Student: What is the starting design, and how does it sit on its target?
The target is a bacterial arsenate reductase: MSGQVTIYHNPRCGKSRDTLKLIEDKGISPAIVEYLKEPPSAAELTRILGLLGKRPAEILRKKEAAEAGIDPAGLDDDALIRAMVANPIVIERPIVVTDTKAALGRPPESVLAIL
The starting design is a 68-residue minibinder: NPNSSSSFSKALRDLIIDAVKQFEDAYDDYVKDLSIGGALARRRFRRDLKSQYNYKAEQLRKILKKYQ

A model of the two together, with the target as the first chain:
């Protein structure tokens, strides 16, 4: 039995919508988290980064971070994660998470490898 | 008549601001994709723009209907 699939989703983002459609086309009904309304906790984002195999700066939207006054060069990973959950617009999207894997839907097809 | 339709004007401004940000996001991805290949970058960019157009057109129709 396959585990829960979660998509950290922004309906205003084309790649996020395309990724959700790919998941649904595989017959999966994912848990949809609109992270701009319900941001992950620092612990949740840390876990997601571990599954992605990425440092927080690798999923930082640089233009939005600059607008929010977040400079990744001046922050360690824990501090950057805290800044990102406090300013969730800076988190790259979408992120698809299973119990054991995660993938960034850029391009959307990248998530098919973990479904 | 912007002074008599402040809620309509705000909804329209928000849609336009969002559209600009989404085009910038698509362009940034296009620039990154150029390092992989020009044909690939153009194909992905066209797909992104079509997806954004369809979504924004739908949102605009909803705004026009709501403030009819």
């Amino acid at each position: 039995m396959s585990g829960q699939v979660t998509i950290y989703h922004n309906p205003r983002c084309g790649k996020s919508r395309d990724t959700l459609k790919l998941i649904e086309d595989k017959g999966i009904s994912p848990a949809i988290v609109e992270y701009l309304k319900e941001p992950p906790s620092a612990a949740e984002l840390t876990r997601i980064l571990g599954l992605l195999g990425k440092r927080p700066a690798e999923i930082l939207r640089k233009k939005e971070a600059a607008e929010a006054g977040i400079d990744p060069a001046g922050l360690d990973d824990d501090a950057l994660i805290r800044a990102m959950v406090a300013n969730p617009i800076v988190i790259e999207r979408p992120i698809v998470v299973t119990d054991t894997k995660a993938a960034l839907g850029r391009p959307p097809e990248s998530v098919l490898a973990i479904l | 008549n912007p002074n008599s339709s402040s809620s309509f004007s705000k909804a329209l401004r928000d849609l336009i601001i969002d559209a600009v940000k989404q085009f910038e996001d698509a362009y940034d991805d296009y620039v990154k994709d150029l390092s992989i290949g020009g044909a690939l970058a153009r194909r992905r960019f066209r797909r992104d723009l079509k997806s954004q157009y369809n979504y924004k057109a739908e949102q605009l129709r909803k705004i026009l209907k709501k403030y009819q």

Tutor: The structures and binding outcomes here are all computed rather than measured. The binder lays two helices against a positively charged surface. On the first, D18 pairs with target R12, D25 with R93 and R106, D28 with K63, and D29 with K15 and R106. On the second, R47 pairs with target E109 and D48 with K15, while R44, S51 and Y55 add packing or hydrogen bonds.

Student: The first step is Q22E. Binder Q22 only grazes target R12, C13, G14 and R93. Does the substitution raise, lower or preserve binding?

Tutor: It raises predicted binding greatly. E22 forms a salt bridge with target R93, so adding negative charge at nearly the same size probably turns a loose contact into a useful one. This becomes the parent sequence.

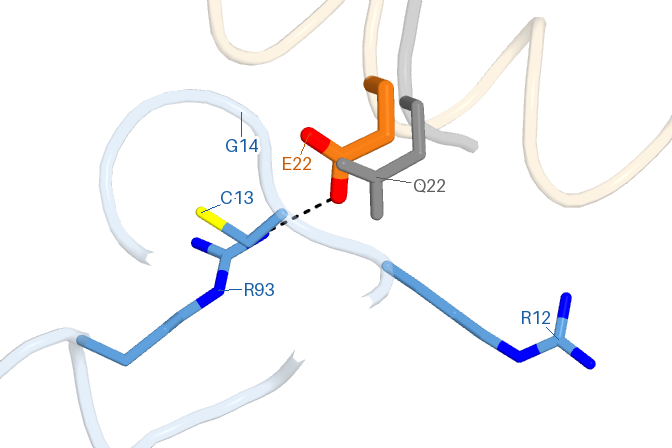
Q22E is shown near target R12, C13, G14 and R93, with the old side chain gray, the new one orange and target residues blue. Each close-up shows one of several predicted models, with close polar atoms joined by dashes; only those that persist from model to model count as bonds in the text.

Student: Binder R44 rests against target P107. What does R44W do to complex formation?

Tutor: The complex is predicted to be strongly disfavoured. Tryptophan rests against the same proline, so the contacts don't explain the loss. R44 stays.

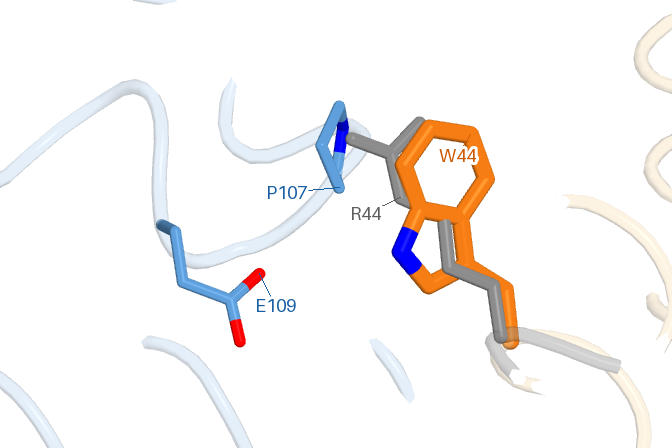
R44W is shown with target P107 and E109.

Student: Binder E22 pairs with target R93, and D29 with K15 and R106. Is E22I+D29W a stronger binder than the parent sequence?

Tutor: No, it is predicted to be far weaker, with no reliable placement on the target. Replacing acids with hydrophobic groups probably leaves those basic residues without partners, though this step cannot divide the blame.

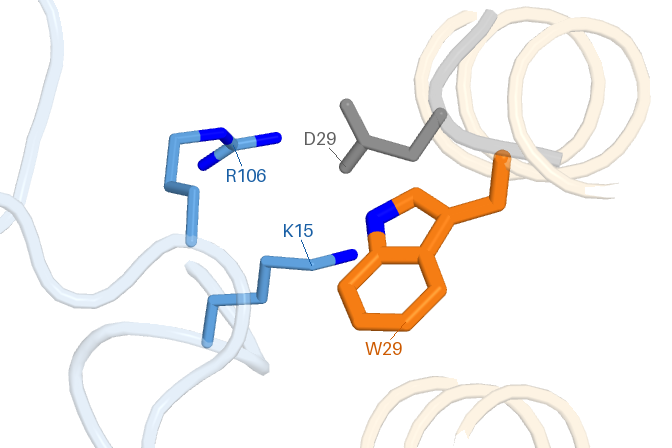
D29W is overlaid on the parent's pose beside target K15 and R106.

Student: Consider D18W, where the binder's aspartate lies against target R12 and forms a salt bridge with it. Does binding rise, fall or hold?

Tutor: It falls in the prediction. W18 still lies against R12, but the salt bridge is gone, and packing apparently fails to make up for it here. The parent sequence is unchanged.

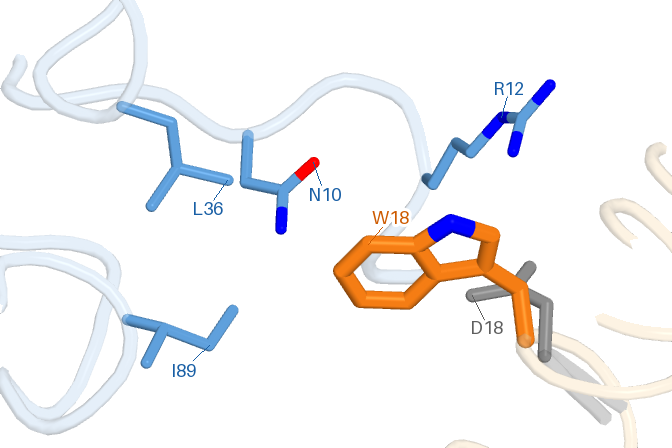
D18W is shown with target N10, R12, L36 and I89.

Student: Binder L15 has no lasting contact with the target. How does L15E affect complex formation?

Tutor: It is predicted to be heavily disfavoured, and the binder has no dependable pose. Interface contacts offer no explanation. Leucine may help the binder's helices pack together, a job that a charged side chain does poorly.

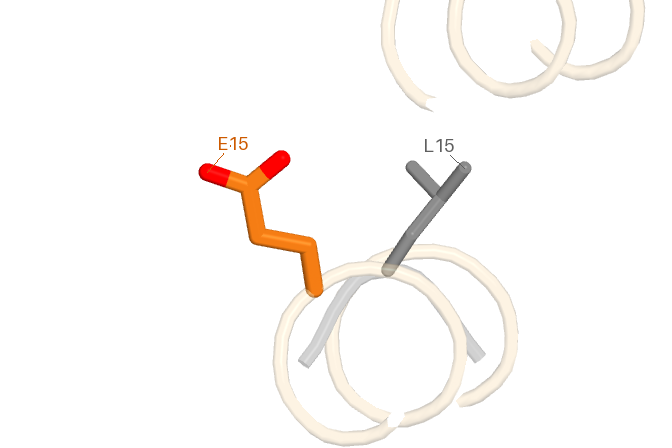
L15E is overlaid on the parent's pose, with no target residue near enough to draw.

Student: Binder R47 forms a salt bridge with target E109. Is the R47Y variant stronger?

Tutor: No, its predicted binding is much weaker. Tyrosine only brushes the target's D18, and the link to E109 is lost. This acidic spot on a mostly basic surface seems to need a positive partner.

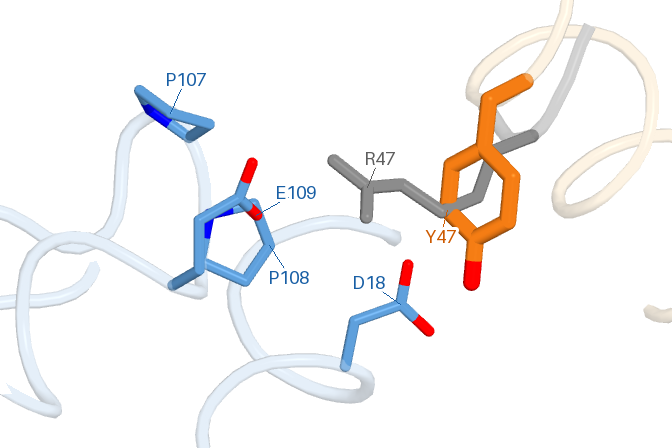
R47Y is shown with target D18, P107, P108 and E109.

Student: Take D29G. Binder D29 lies against target K15 and pairs with both it and R106. Does this raise, lower or preserve binding?

Tutor: It lowers predicted binding sharply, leaving no trustworthy pose. Glycine removes the carboxylate and also tends to loosen helices, and either effect could matter. D29 stays.

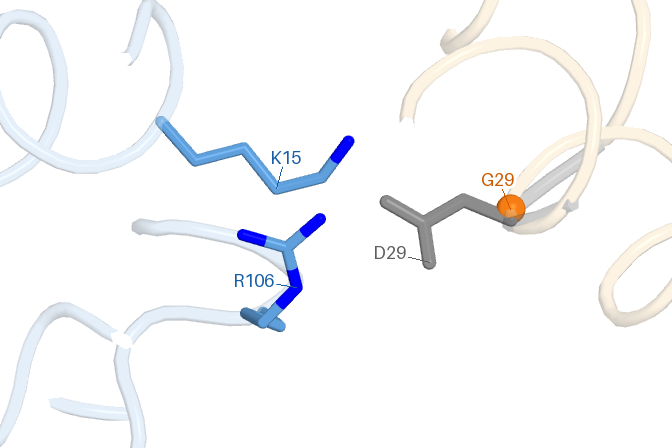
D29G is overlaid on the parent's pose beside target K15 and R106.

Student: Binder I17 makes no steady target contact, and Q52 skims target R12, G14 and R17. What does I17K+Q52E mean for the complex?

Tutor: Complex formation is predicted to be about the same. K17 stays off the target, E52 pairs with target R17, and binder K21 picks up target E64. New salt bridges need not bring a net gain, perhaps because exposed charges are already well served by water, or because the substitutions offset each other. Neither is carried forward.

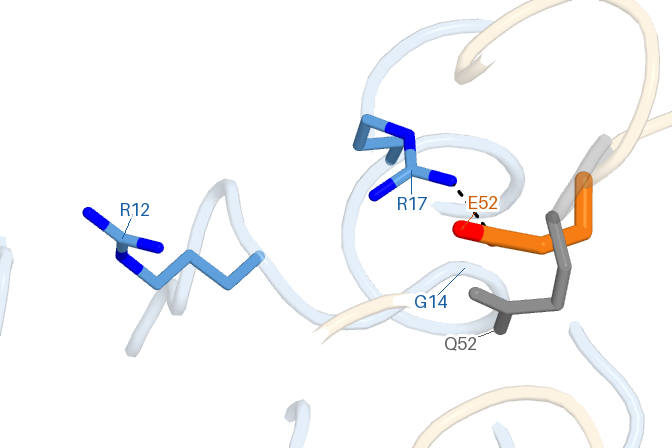
Q52E is shown with target R12, G14 and R17.

Student: In the parent sequence, D25 pairs with target R61 and R93, and D28 with K63. Does D25E+D28P bind more strongly?

Tutor: No, it is expected to bind far more weakly, and its position is uncertain. Proline removes a charge and can disrupt a helix, making it a plausible cause. The longer acid at 25 could also fit badly, and the two are not separated.

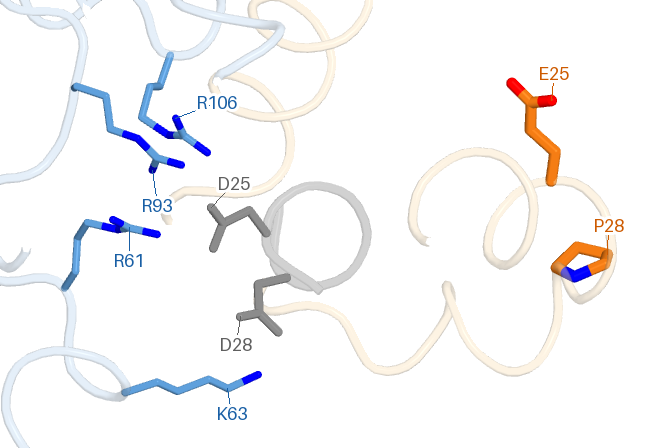
D25E+D28P is overlaid on the parent's pose with target R61, K63, R93 and R106.

Student: Binder Y55 lies against target R12 and R17. Does Y55E raise, lower or preserve binding?

Tutor: It lowers modelled binding by a wide margin. E55 still touches R17, but forms no salt bridge and loses the packing with R12. Arginines can lie along aromatic rings, so a broad surface probably serves better here than an opposite charge.

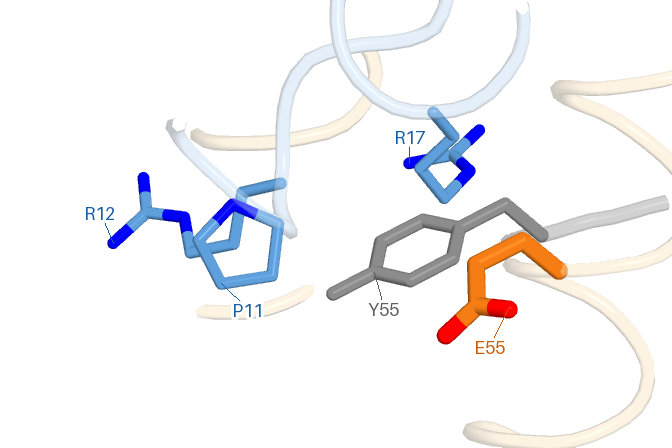
Y55E is shown with target P11, R12 and R17.

Student: Binder K21 pairs with target E67, and D29 with K15 and R106. How does the complex fare with K21R+D29E?

Tutor: It is predicted to be disfavoured. R21 has no steady partner. E29 keeps the bridge to R106 but merely packs against K15, and both it and binder D25 lie near the target's negative E92. Preserving charge apparently need not preserve geometry, though either substitution could be responsible. Both are dropped.

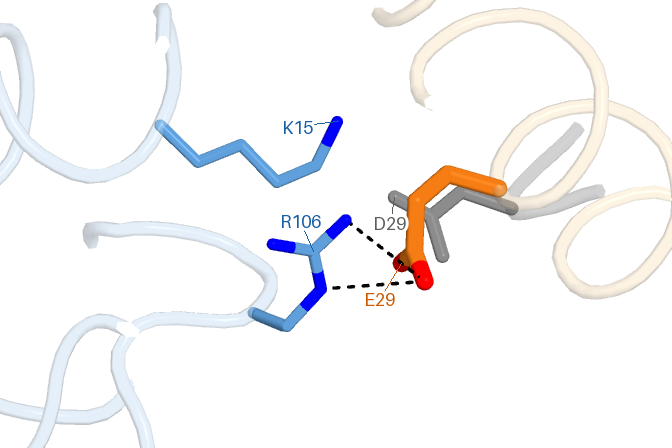
D29E is shown with target K15 and R106.

Student: Binder E22 has its salt bridge to target R93. Is E22G stronger than the parent sequence?

Tutor: No, the prediction is far weaker. G22 makes no lasting target contact. Together with the gain from Q22E, this suggests that the carboxylate matters, although glycine may also destabilise the helix.

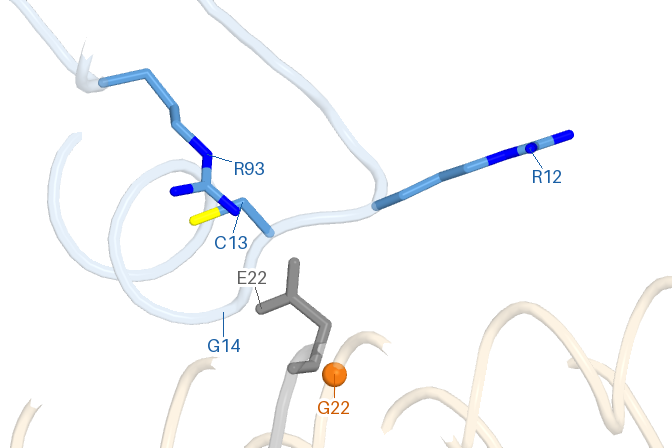
E22G is shown with target R12, C13, G14 and R93.

Student: Consider D25Q+S51Q. Binder D25 pairs with target R61 and R93, while S51 hydrogen-bonds to R17, including its backbone. Which way does binding move?

Tutor: Predicted binding drops steeply, and no convincing pose emerges. Q25 lacks the charge for salt bridges, and Q51 may be too large for a close approach to the backbone. Either could account for it, and the parent sequence stands.

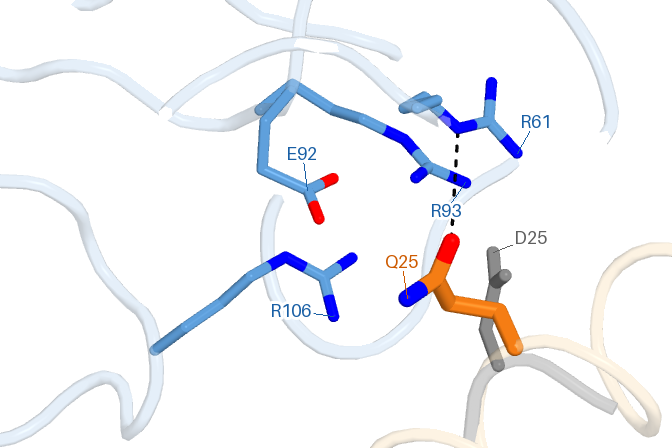
D25Q is shown with target R61, E92, R93 and R106.

Student: Binder D18 packs and pairs with target R12, while A57 has no steady target contact. What does D18W+A57S do to complex formation?

Tutor: The complex is predicted to be strongly favoured, and this becomes the parent sequence. W18 lies against target R12 and now hydrogen-bonds to its backbone. S57 stays off the target, and binder K56 comes near the like-charged target R17. Since D18W alone does worse, A57S makes the difference in this pairing, perhaps by shifting how the helices sit. The contacts don't show how, and A57S is not tested alone.

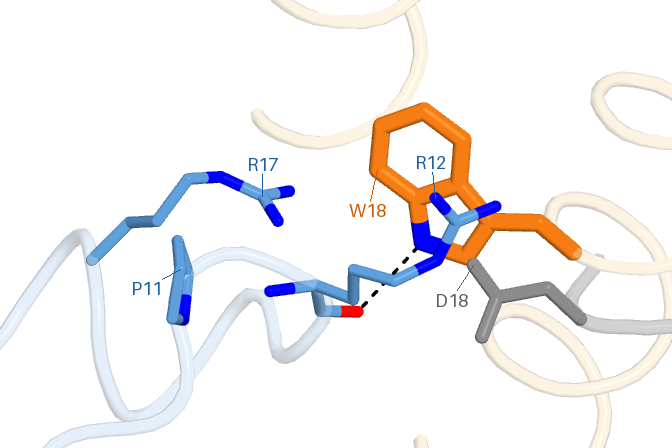
D18W is shown with target P11, R12 and R17.

Student: Binder Q52 now just grazes target R17. Is Q52V a stronger binder?

Tutor: No, it is predicted to be much weaker. Valine also grazes R17, but other contacts shift. Binder E22 switches from target R17, its partner in this parent, to R93, S51 loses a hydrogen bond to target D18, and K56 moves away from R17. Valine is branched and suits helices less well than glutamine or glutamate, so it may disturb the overall fit. Q52 stays.

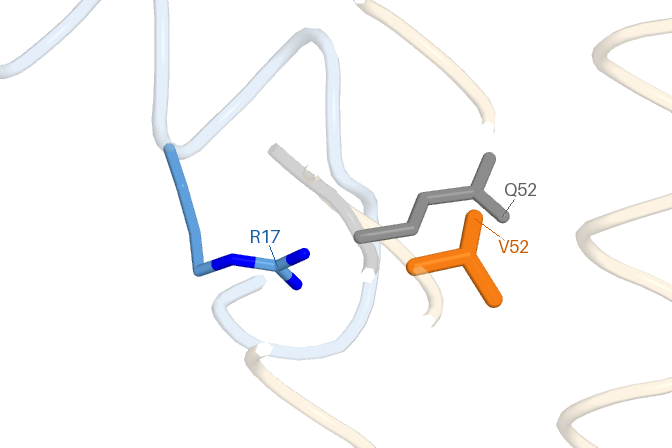
Q52V is shown with target R17.

Student: Binder E22 pairs with target R17 and hydrogen-bonds to the backbone of G14. Does E22L raise, lower or preserve binding?

Tutor: It lowers predicted binding severely, with no settled pose. Leucine suits a helix but can make neither interaction, which points to the loss of the carboxylate as the likely cause.

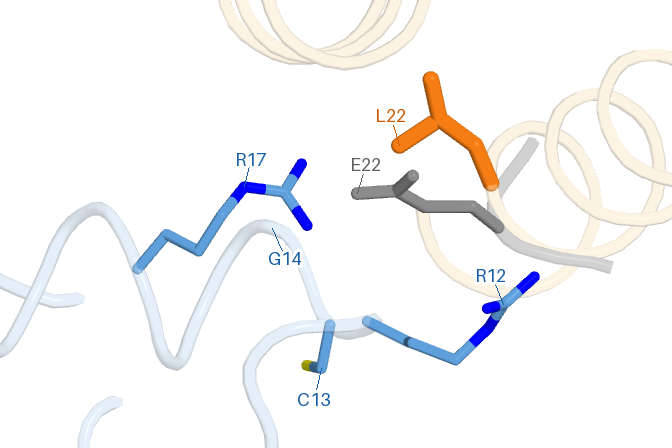
E22L is overlaid on the parent's pose with target R12, C13, G14 and R17.

Student: Which design is best overall?

Tutor: The one carrying D18W+Q22E+A57S, which has a confidently modelled interface and is predicted to bind far better than the start.
Its sequence is: NPNSSSSFSKALRDLIIWAVKEFEDAYDDYVKDLSIGGALARRRFRRDLKSQYNYKSEQLRKILKKYQ

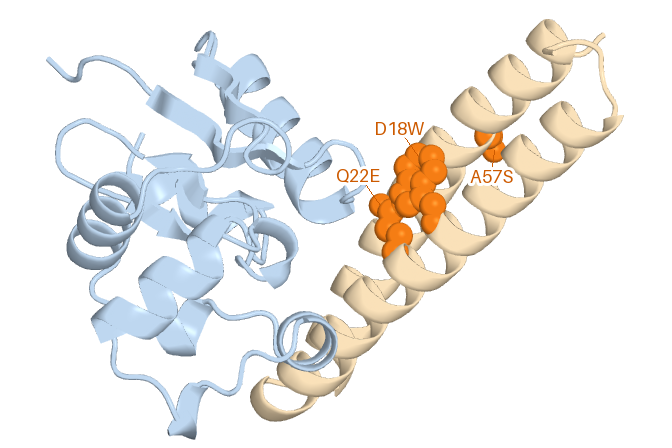
The final complex is shown with the target pale blue, the binder pale orange and the side chains that differ from the start as orange spheres.

Student: So what does this target want from a binder?

Tutor: The predictions favour an acidic face on the first helix. Glutamate at 22 has the clearest support, reaching target R17 and the G14 backbone in the final design. Aspartates at 25, 28 and 29 meet target R93, R106, K63 and K15, although 25 and 28 are only changed in pairs. Binder D14 and D48 add untested bridges to target R12 and K15. Tryptophan at 18 lies against target R12, but is favoured only alongside S57.

On the second helix, the predictions favour R47 opposite target E109, R44 against P107 and the aromatic Y55 against R17, with the small, polar S51 near target D18. They argue against removing the acid at 22 or 29, putting aromatics at 44 or 47, and placing valine at 52. They also discourage adding acid indiscriminately: despite the target's positive surface, glutamate is predicted to do much worse than leucine at 15 or tyrosine at 55.